# Editing an antibody Fv against the protein component of ribonuclease P

The target, the ribonuclease P protein component from Actinomycetota (possibly one domain of it): MIDRCTLKSDFASISQGKRLNGRILWMMFAPDPNISNPRFAFAFNRKIGNAVYRNLLRRRVKSCLNDENMNIRTGRYLIGSRRNARSITYSQICDDMSLLLARAENV

The starting Fv: VH: EVQLLESGPGLVKPSQTLSLTCTVSGGSISSSDYLWSWIRQHPGKGLEWIGYIDHSGSTDYNPSLKSRVAMSVDTSKNQFSLTLSSVTAADTAVYYCARLKNTGLKDIIWGQGTLVTVSS VL: DIQMTQSPSSLSASVGDRVTIACRASQSIYGFLNWYQQKPGKAPKLLIYAASILQSGVPSRFSGSGSGTDFTLTISSVRPEDFATYFCQQVTPETSTFGQGTKVDIK

Predicted complex (target, then binder):
């Protein structure tokens, strides 16, 4: 189960988190063993695509994160895109997200 | 203790390539804990971020400069470098190298800055 | 992409005055904001990171506040060494931009 980052304290924690780069996505991660579920926010700005594309990308990443095979360390996450990725497949997004989550285990 | 020093030509002709090197002393460029950056300041104006590079050579560049800029690391010399191609007078600035702590993007250390003038 | 607008562009203050400088982002940068002080001929000096956290060695008369798009730097009681130019900087993982600066002069 994953939650949304909604509190001022969530974003303050993320601002002090570690920056991790994938091929497609970037991630800020701040570990917190004291919260019940991982908390996520998305920073897909207009330069990566129009609103339809940004919403699609957000939904795809959320779908990857809800996969039962994903191991998600408790903490706060901010996910963004490194590039305009109109031709990028769902499988490529999930592979990139899995890599980033594996790197988060070592933070 | 950690110090950064910019080096390179102070005068570059229009259309040529500007090349700068930042030498790091008192610390290691190989650490995954830091990002290495170039920032410039135009005469009498504000600061402009150029890009950053990590220990592995992964880069992110200012979109306005991305087509002309390249950065690299040389871990054996404890240096990182900047090239900016096809320069014009608008590229005249003081160029700073900097180190940022990757966690929180804090604890920034600046070099002393080097003036690069683009003029015929 | 993300524009940072500082206000005012300059101000005059007497020693002991309270000084307030504003910085506005064109879109949410959460808490990814730094404040710098710069004196002539010198590199900028980091004062505040993550919008509100004081950098080590910086006097407590400096404080920062804000989140999202609106941010403030405050000097509670200006001292002679505080007359300088101040910059805000957004530092999201994919980009960074600076405000145009605010010059604080002796009245």
């Amino acid at each position: 189960m994953i939650d949304r980052c909604t509190l001022k304290s969530d974003f303050a924690s993320i601002s002090q988190g570690k920056r991790l780069n994938g091929r497609i996505l970037w991630m800020m991660f701040a570990p917190d063993p004291n919260i019940s579920n991982p908390r996520f926010a998305f920073a897909f700005n207009r330069k990566i695509g129009n609103a339809v594309y940004r919403n699609l990308l957000r939904r795809r990443v959320k779908s990857c994160l809800n996969d039962e095979n994903m191991n998600i360390r408790t903490g706060r996450y901010l996910i963004g895109s490194r590039r305009n990725a109109r031709s990028i497949t769902y499988s490529q997004i999930c592979d990139d997200m899995s890599l980033l989550l594996a790197r988060a285990e070592n933070v | 203790e950690v110090q950064l020093l910019e080096s390179g030509p102070g005068l570059v002709k229009p259309s040529q390539t500007l090349s700068l090197t930042c030498t790091v002393s008192g610390g290691s460029i190989s650490s995954s804990d830091y990002l290495w950056s170039w920032i410039r300041q135009h005469p009498g104006k504000g600061l402009e971020w150029i890009g950053y590079i990590d220990h592995s050579g992964s880069t992110d560049y200012n979109p306005s400069l991305k087509s002309r800029v390249a950065m690299s690391v040389d871990t054996s010399k404890n240096q990182f470098s900047l090239t900016l191609s096809s320069v014009t007078a608008a590229d005249t600035a003081v160029y700073y190298c900097a180190r940022l702590k990757n966690t929180g993007l804090k604890d920034i250390i600046w070099g002393q800055g080097t003036l690069v003038t683009v003029s015929s | 992409d993300i524009q940072m607008t500082q206000s005012p562009s300059s101000l005059s203050a007497s020693v002991g005055d309270r000084v307030t400088i504003a910085c506005r982002a064109s879109q949410s940068i959460y808490g990814f904001l730094n404040w710098y002080q710069q004196k002539p001929g010198k590199a900028p000096k980091l004062l505040i990171y993550a919008a509100s956290i004081l950098q080590s060695g910086v006097p407590s008369r400096f404080s920062g506040s804000g989140s999202g798009t609106d941010f403030t730097l405050t000097i509670s009681s200006v001292r002679p060494e505080d007359f300088a130019t101040y910059f805000c900087q957004q530092v999201t993982p994919e980009t960074s931009t600076f405000g145009q600066g605010t010059k604080v002069d002796i009245k």

Antibody residues carry H: or L: for the heavy or light chain, and target residues have no prefix. Numbering is sequential along each chain. All structures and binding outcomes here are computed, not measured.

The site spans helices, strands and loops. It combines basic residues (K18, R19, K47, R82, R103), hydrophobic ones (F11, W26, M28, L78) and a polar stretch from S15 to G17. Each variant is built on, and compared with, the working design, the best so far.

## H:S32->V

Our model suggests that H:S32->V hinders recognition of the target. This CDR-H1 serine only grazes K18, and the valine variant cannot be reliably placed on the target. So faint a contact does not explain the loss. Serine stays.

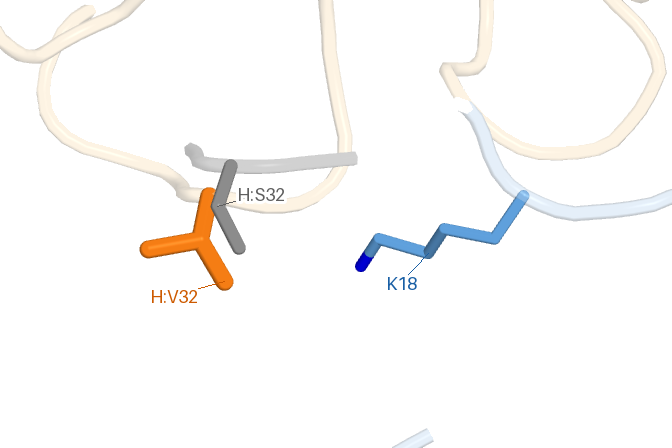
H:S32->V near K18, with the old side chain gray, the new one orange and target residues blue. Only one of the repeated predictions is pictured each time, with dashes for its possible hydrogen bonds; the text goes by what most predictions agree on, which may be fewer bonds.

## H:Y52->F

The predicted outcome of H:Y52->F is a loss of binding. The CDR-H2 tyrosine lightly touches R19, and without its hydroxyl the binding geometry becomes uncertain. A polar ring edge may suit this charged neighborhood, and tyrosine is retained.

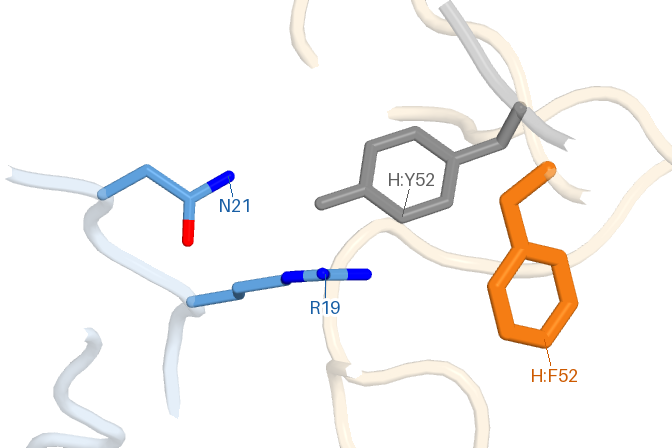
H:Y52->F with R19 and N21.

## H:D60->W

The H:D60->W variant is expected to bind far worse. In CDR-H2, the aspartate forms salt bridges with R19 and R82. Tryptophan removes the charge and adds bulk, either of which could explain why no dependable complex emerges. The edit is dropped.

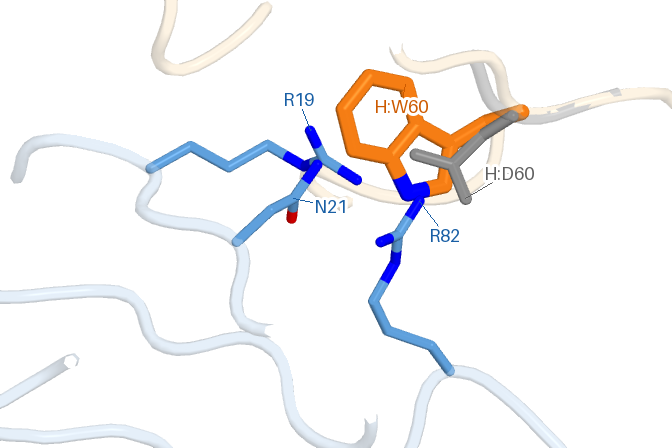
H:D60->W laid onto the earlier design's pose, with R19, N21 and R82.

## H:N102->D

Introduced into the binder, H:N102->D severely compromises predicted affinity. This CDR-H3 asparagine rests against R19 and hydrogen-bonds to its backbone, whereas the variant's placement is unclear. Aspartate cannot donate a hydrogen bond as the amide can, which may outweigh its attraction to a basic surface. Asparagine stays.

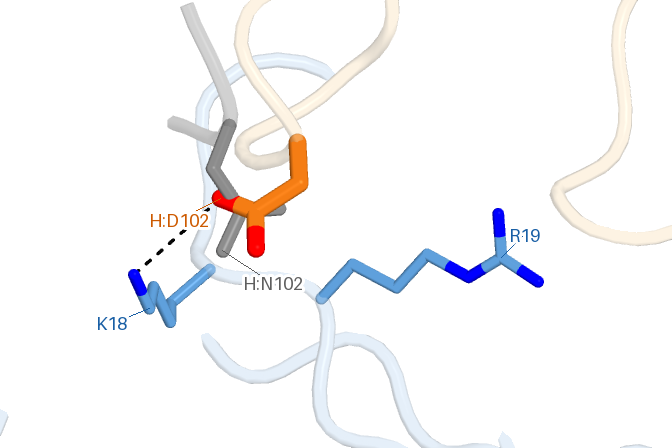
H:N102->D with K18 and R19.

## H:G104->L

Against the working design, H:G104->L loses on computed affinity. The CDR-H3 glycine makes a backbone-to-backbone hydrogen bond with G17. Leucine leaves no trustworthy binding mode, perhaps because a side chain obstructs this close approach. Glycine is kept.

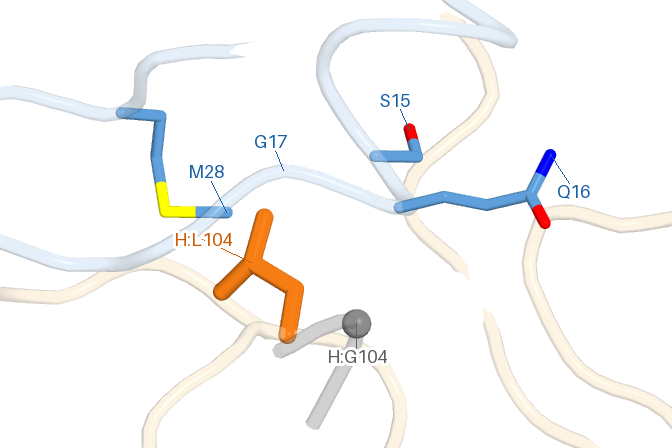
H:G104->L laid onto the earlier design's pose, with S15, Q16, G17 and M28.

## H:T103->H

Our model suggests that H:T103->H hinders recognition. The CDR-H3 threonine skims Q16, G17 and K18, while the variant's contacts remain uncertain. The larger ring may disturb its hydrogen-bonding neighbors, H:N102 and H:G104. The edit is set aside.

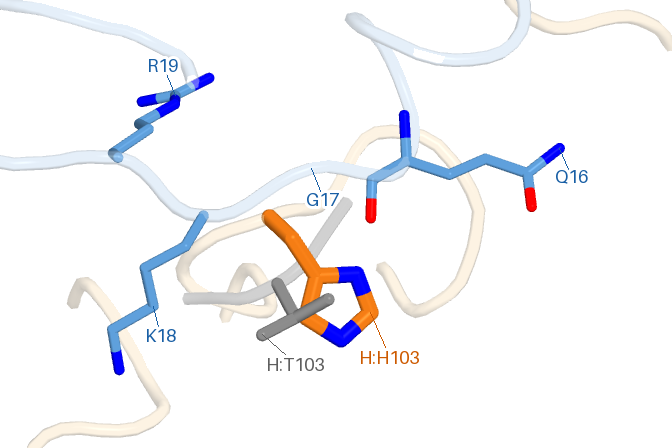
H:T103->H with Q16, G17, K18 and R19.

## L:A50->R

The computed outcome of L:A50->R is a large loss of binding. This CDR-L2 alanine sits just within reach of S15 and Q16, and with arginine the Fv finds no convincing position. A long cation plausibly crowds this stretch or is repelled by the basic target. Alanine remains.

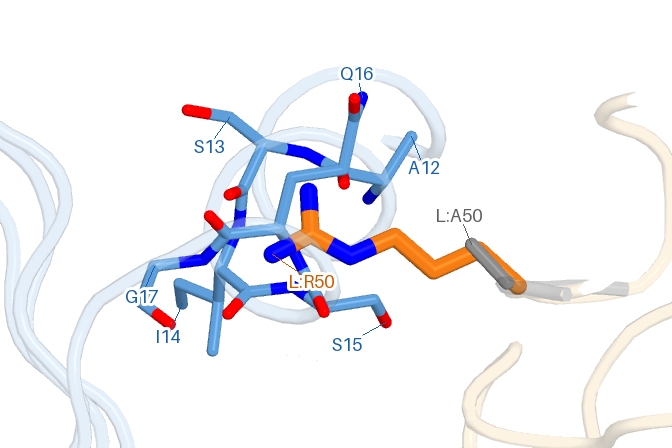
L:A50->R laid onto the earlier design's pose, with target residues A12 through G17.

## L:Y30->K

The L:Y30->K variant is predicted to bind much worse. The CDR-L1 tyrosine lies against F11 and L78 and hydrogen-bonds to the F42 backbone. Lysine yields no reliable complex, probably because a flexible, charged chain is a poor substitute for a ring on this hydrophobic patch. Tyrosine stays.

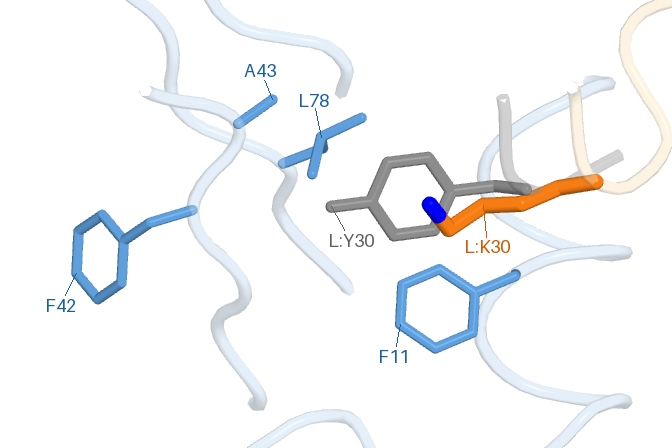
L:Y30->K with F11, F42, A43 and L78.

## L:F32->Q

Introduced into the binder, L:F32->Q roughly conserves modelled affinity. The CDR-L1 phenylalanine contacts I14, S15, M28 and L78. Glutamine keeps S15 and M28 and hydrogen-bonds to S15, while L:S26 gains a backbone hydrogen bond to R46. New polar contacts may offset the lost packing. Without a gain, the working design keeps phenylalanine.

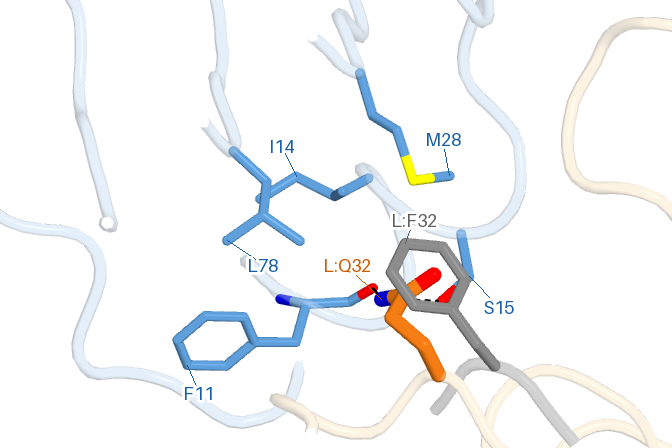
L:F32->Q with F11, I14, S15, M28 and L78.

## L:P93->A

Against the working design, L:P93->A loses heavily on predicted affinity. This CDR-L3 proline nestles against R19, W26 and M28, and its backbone hydrogen-bonds to R19. The alanine variant has no well-defined placement, suggesting that the ring supplies both packing surface and loop shape. Proline is retained.

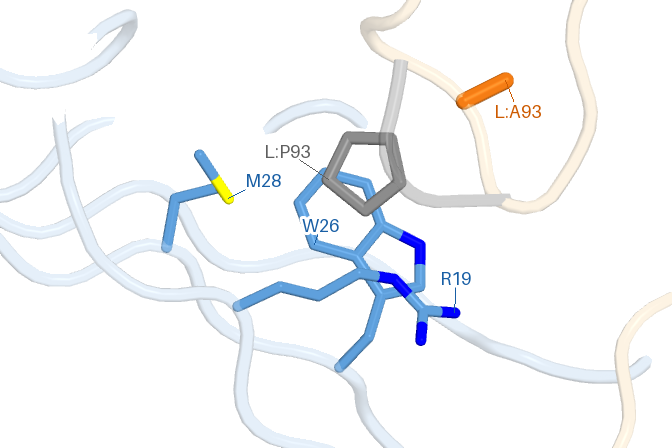
L:P93->A laid onto the earlier design's pose, with R19, W26 and M28.

## H:L105->Q

Our model suggests that H:L105->Q greatly enhances recognition. The CDR-H3 leucine has no persistent target contact. Glutamine brushes R19 and M28, and neighboring H:G104 gains a backbone-to-backbone hydrogen bond with Q16. The benefit may be partly indirect, with a polar side chain near R19 letting the loop settle against the target. This variant becomes the working design.

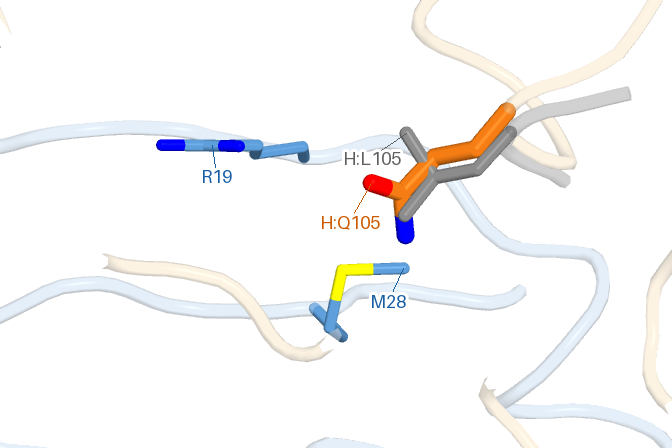
H:L105->Q with R19 and M28.

## H:G104->A

The predicted outcome of H:G104->A is a large loss of binding. Glycine's backbone hydrogen bonds with Q16 and G17 give way to glancing contacts along S15 to G17. H:T103 gains packing against G17 and K18, but L:Y30 loses its packing with A43, and S15 loses its hydrogen bond with L:G31 and its packing with L:A50. As with leucine, a side chain here seems to unseat the loop. Glycine stays.

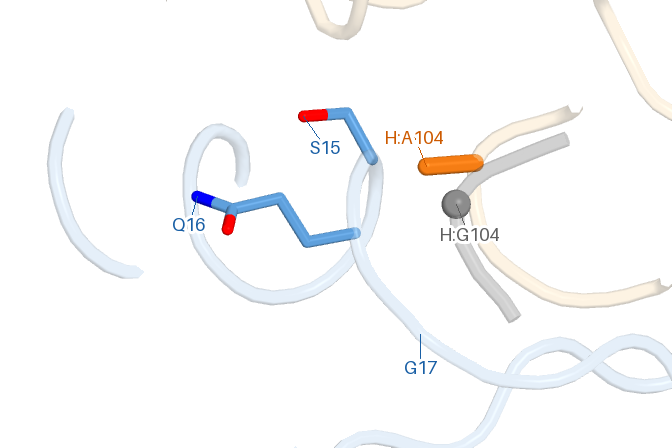
H:G104->A with S15, Q16 and G17.

## H:T59->Q

The H:T59->Q variant is expected to bind worse. The backbone of this CDR-H2 threonine hydrogen-bonds to R82, which glutamine scarcely reaches. Branched threonine may hold the main chain in position for that bond. The edit is discarded.

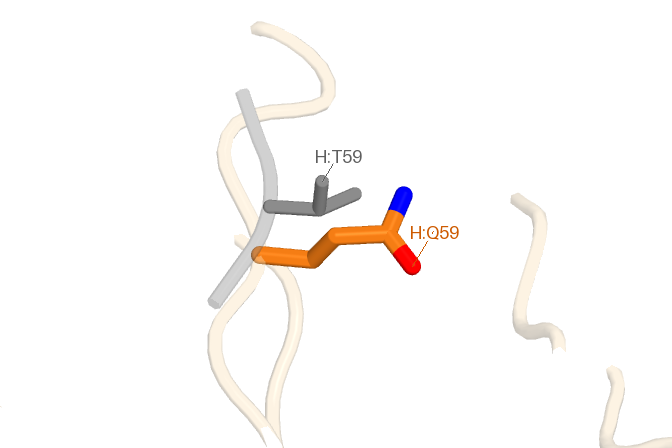
H:T59->Q, with no target residue close enough to be drawn.

## L:F32->M

Introduced into the binder, L:F32->M improves predicted affinity. Methionine keeps the packing against S15 and M28 but gives up I14 and L78, and L:G31 loses its backbone hydrogen bond to S15. The contacts alone do not explain the gain. Together with the glutamine result, it suggests that the ring is dispensable and a flexible nonpolar chain fits more comfortably. The edit is carried forward.

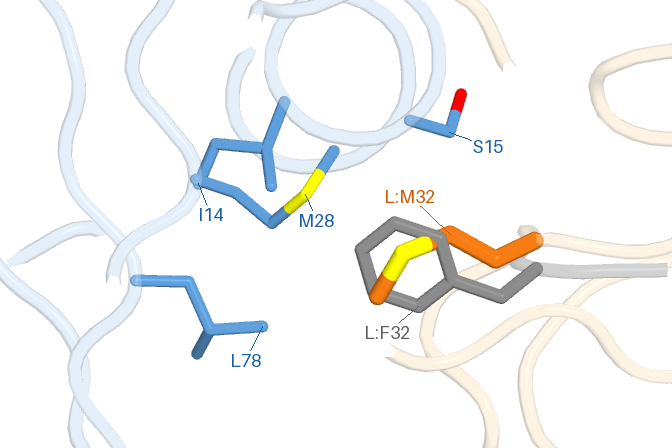
L:F32->M with I14, S15, M28 and L78.

## H:S56->E/L:I53->K/L:E94->P

Against the working design, H:S56->E/L:I53->K/L:E94->P wins on computed affinity. In CDR-H2, H:S56 has no lasting contact, whereas glutamate forms a salt bridge with R103. In CDR-L2, L:K53 lies against Q16, as isoleucine does.

In CDR-L3, L:E94 has a hydrogen bond to W26 and a salt bridge with K47. Proline surrenders both but still lies against W26, adding packing with R82 and a backbone hydrogen bond to R19. Elsewhere, H:S58 gains a hydrogen bond to R82, the L:P93 backbone gains one to W26, and H:D60 loses one to N21.

Charge pairing and a stiffer loop could both help, but no edit is tested alone, so none can take the credit. All three are kept.

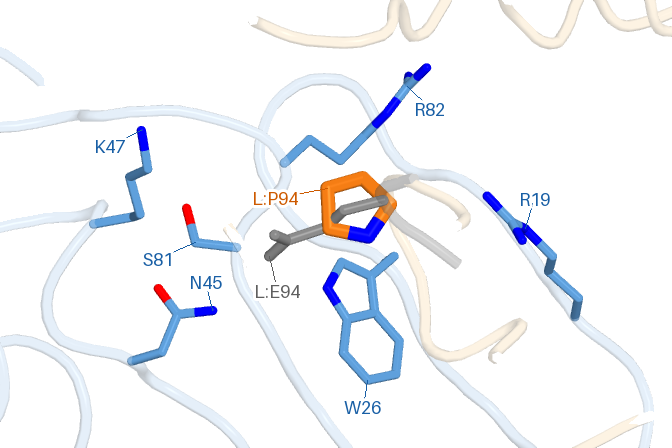
L:E94->P with R19, W26, N45, K47, S81 and R82.

## The final design

The best design overall is H:S56->E/H:L105->Q/L:F32->M/L:I53->K/L:E94->P, predicted to bind far better than the start, with a confidently modelled interface.

Its sequence: VH: EVQLLESGPGLVKPSQTLSLTCTVSGGSISSSDYLWSWIRQHPGKGLEWIGYIDHEGSTDYNPSLKSRVAMSVDTSKNQFSLTLSSVTAADTAVYYCARLKNTGQKDIIWGQGTLVTVSS VL: DIQMTQSPSSLSASVGDRVTIACRASQSIYGMLNWYQQKPGKAPKLLIYAASKLQSGVPSRFSGSGSGTDFTLTISSVRPEDFATYFCQQVTPPTSTFGQGTKVDIK

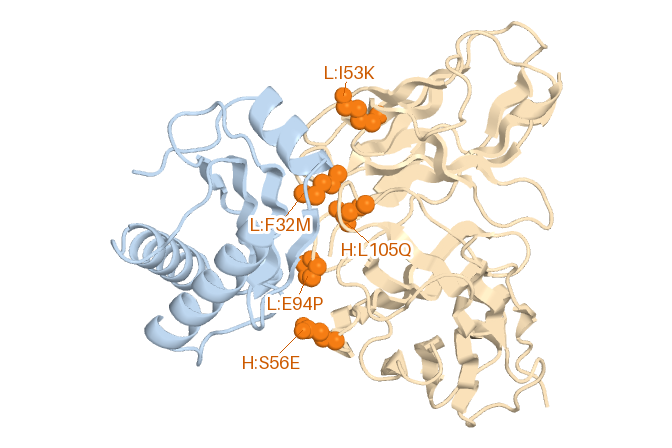
The final complex, with the target pale blue, the binder pale orange and side chains that differ from the start as orange spheres.

## What this target wants from a binder

The predictions favor acids placed where they can pair with basic residues: H:D60 with R82 and, though untested individually, H:D33 with K18 and H:E56 with R103. CDR-H3 does best following the target's backbone, with asparagine at H:102, compact threonine at H:103 and glycine at H:104. Glutamine at H:105 hydrogen-bonds to R19 in the final model.

In the light chain, they favor aromatic L:Y30 against F11 and L78, flexible L:M32 against S15 and M28, small L:A50, and rigid L:P93 against R19, W26 and M28. L:K53 and L:P94 are supported only in combination with H:E56.

They disfavor adding a side chain at H:104, an acid at H:102, bulk at H:60 or H:103, and long cations at L:30 or L:50. Even H:S32, H:Y52 and H:T59, with their light or backbone contacts, are predicted to serve better than the replacements tried.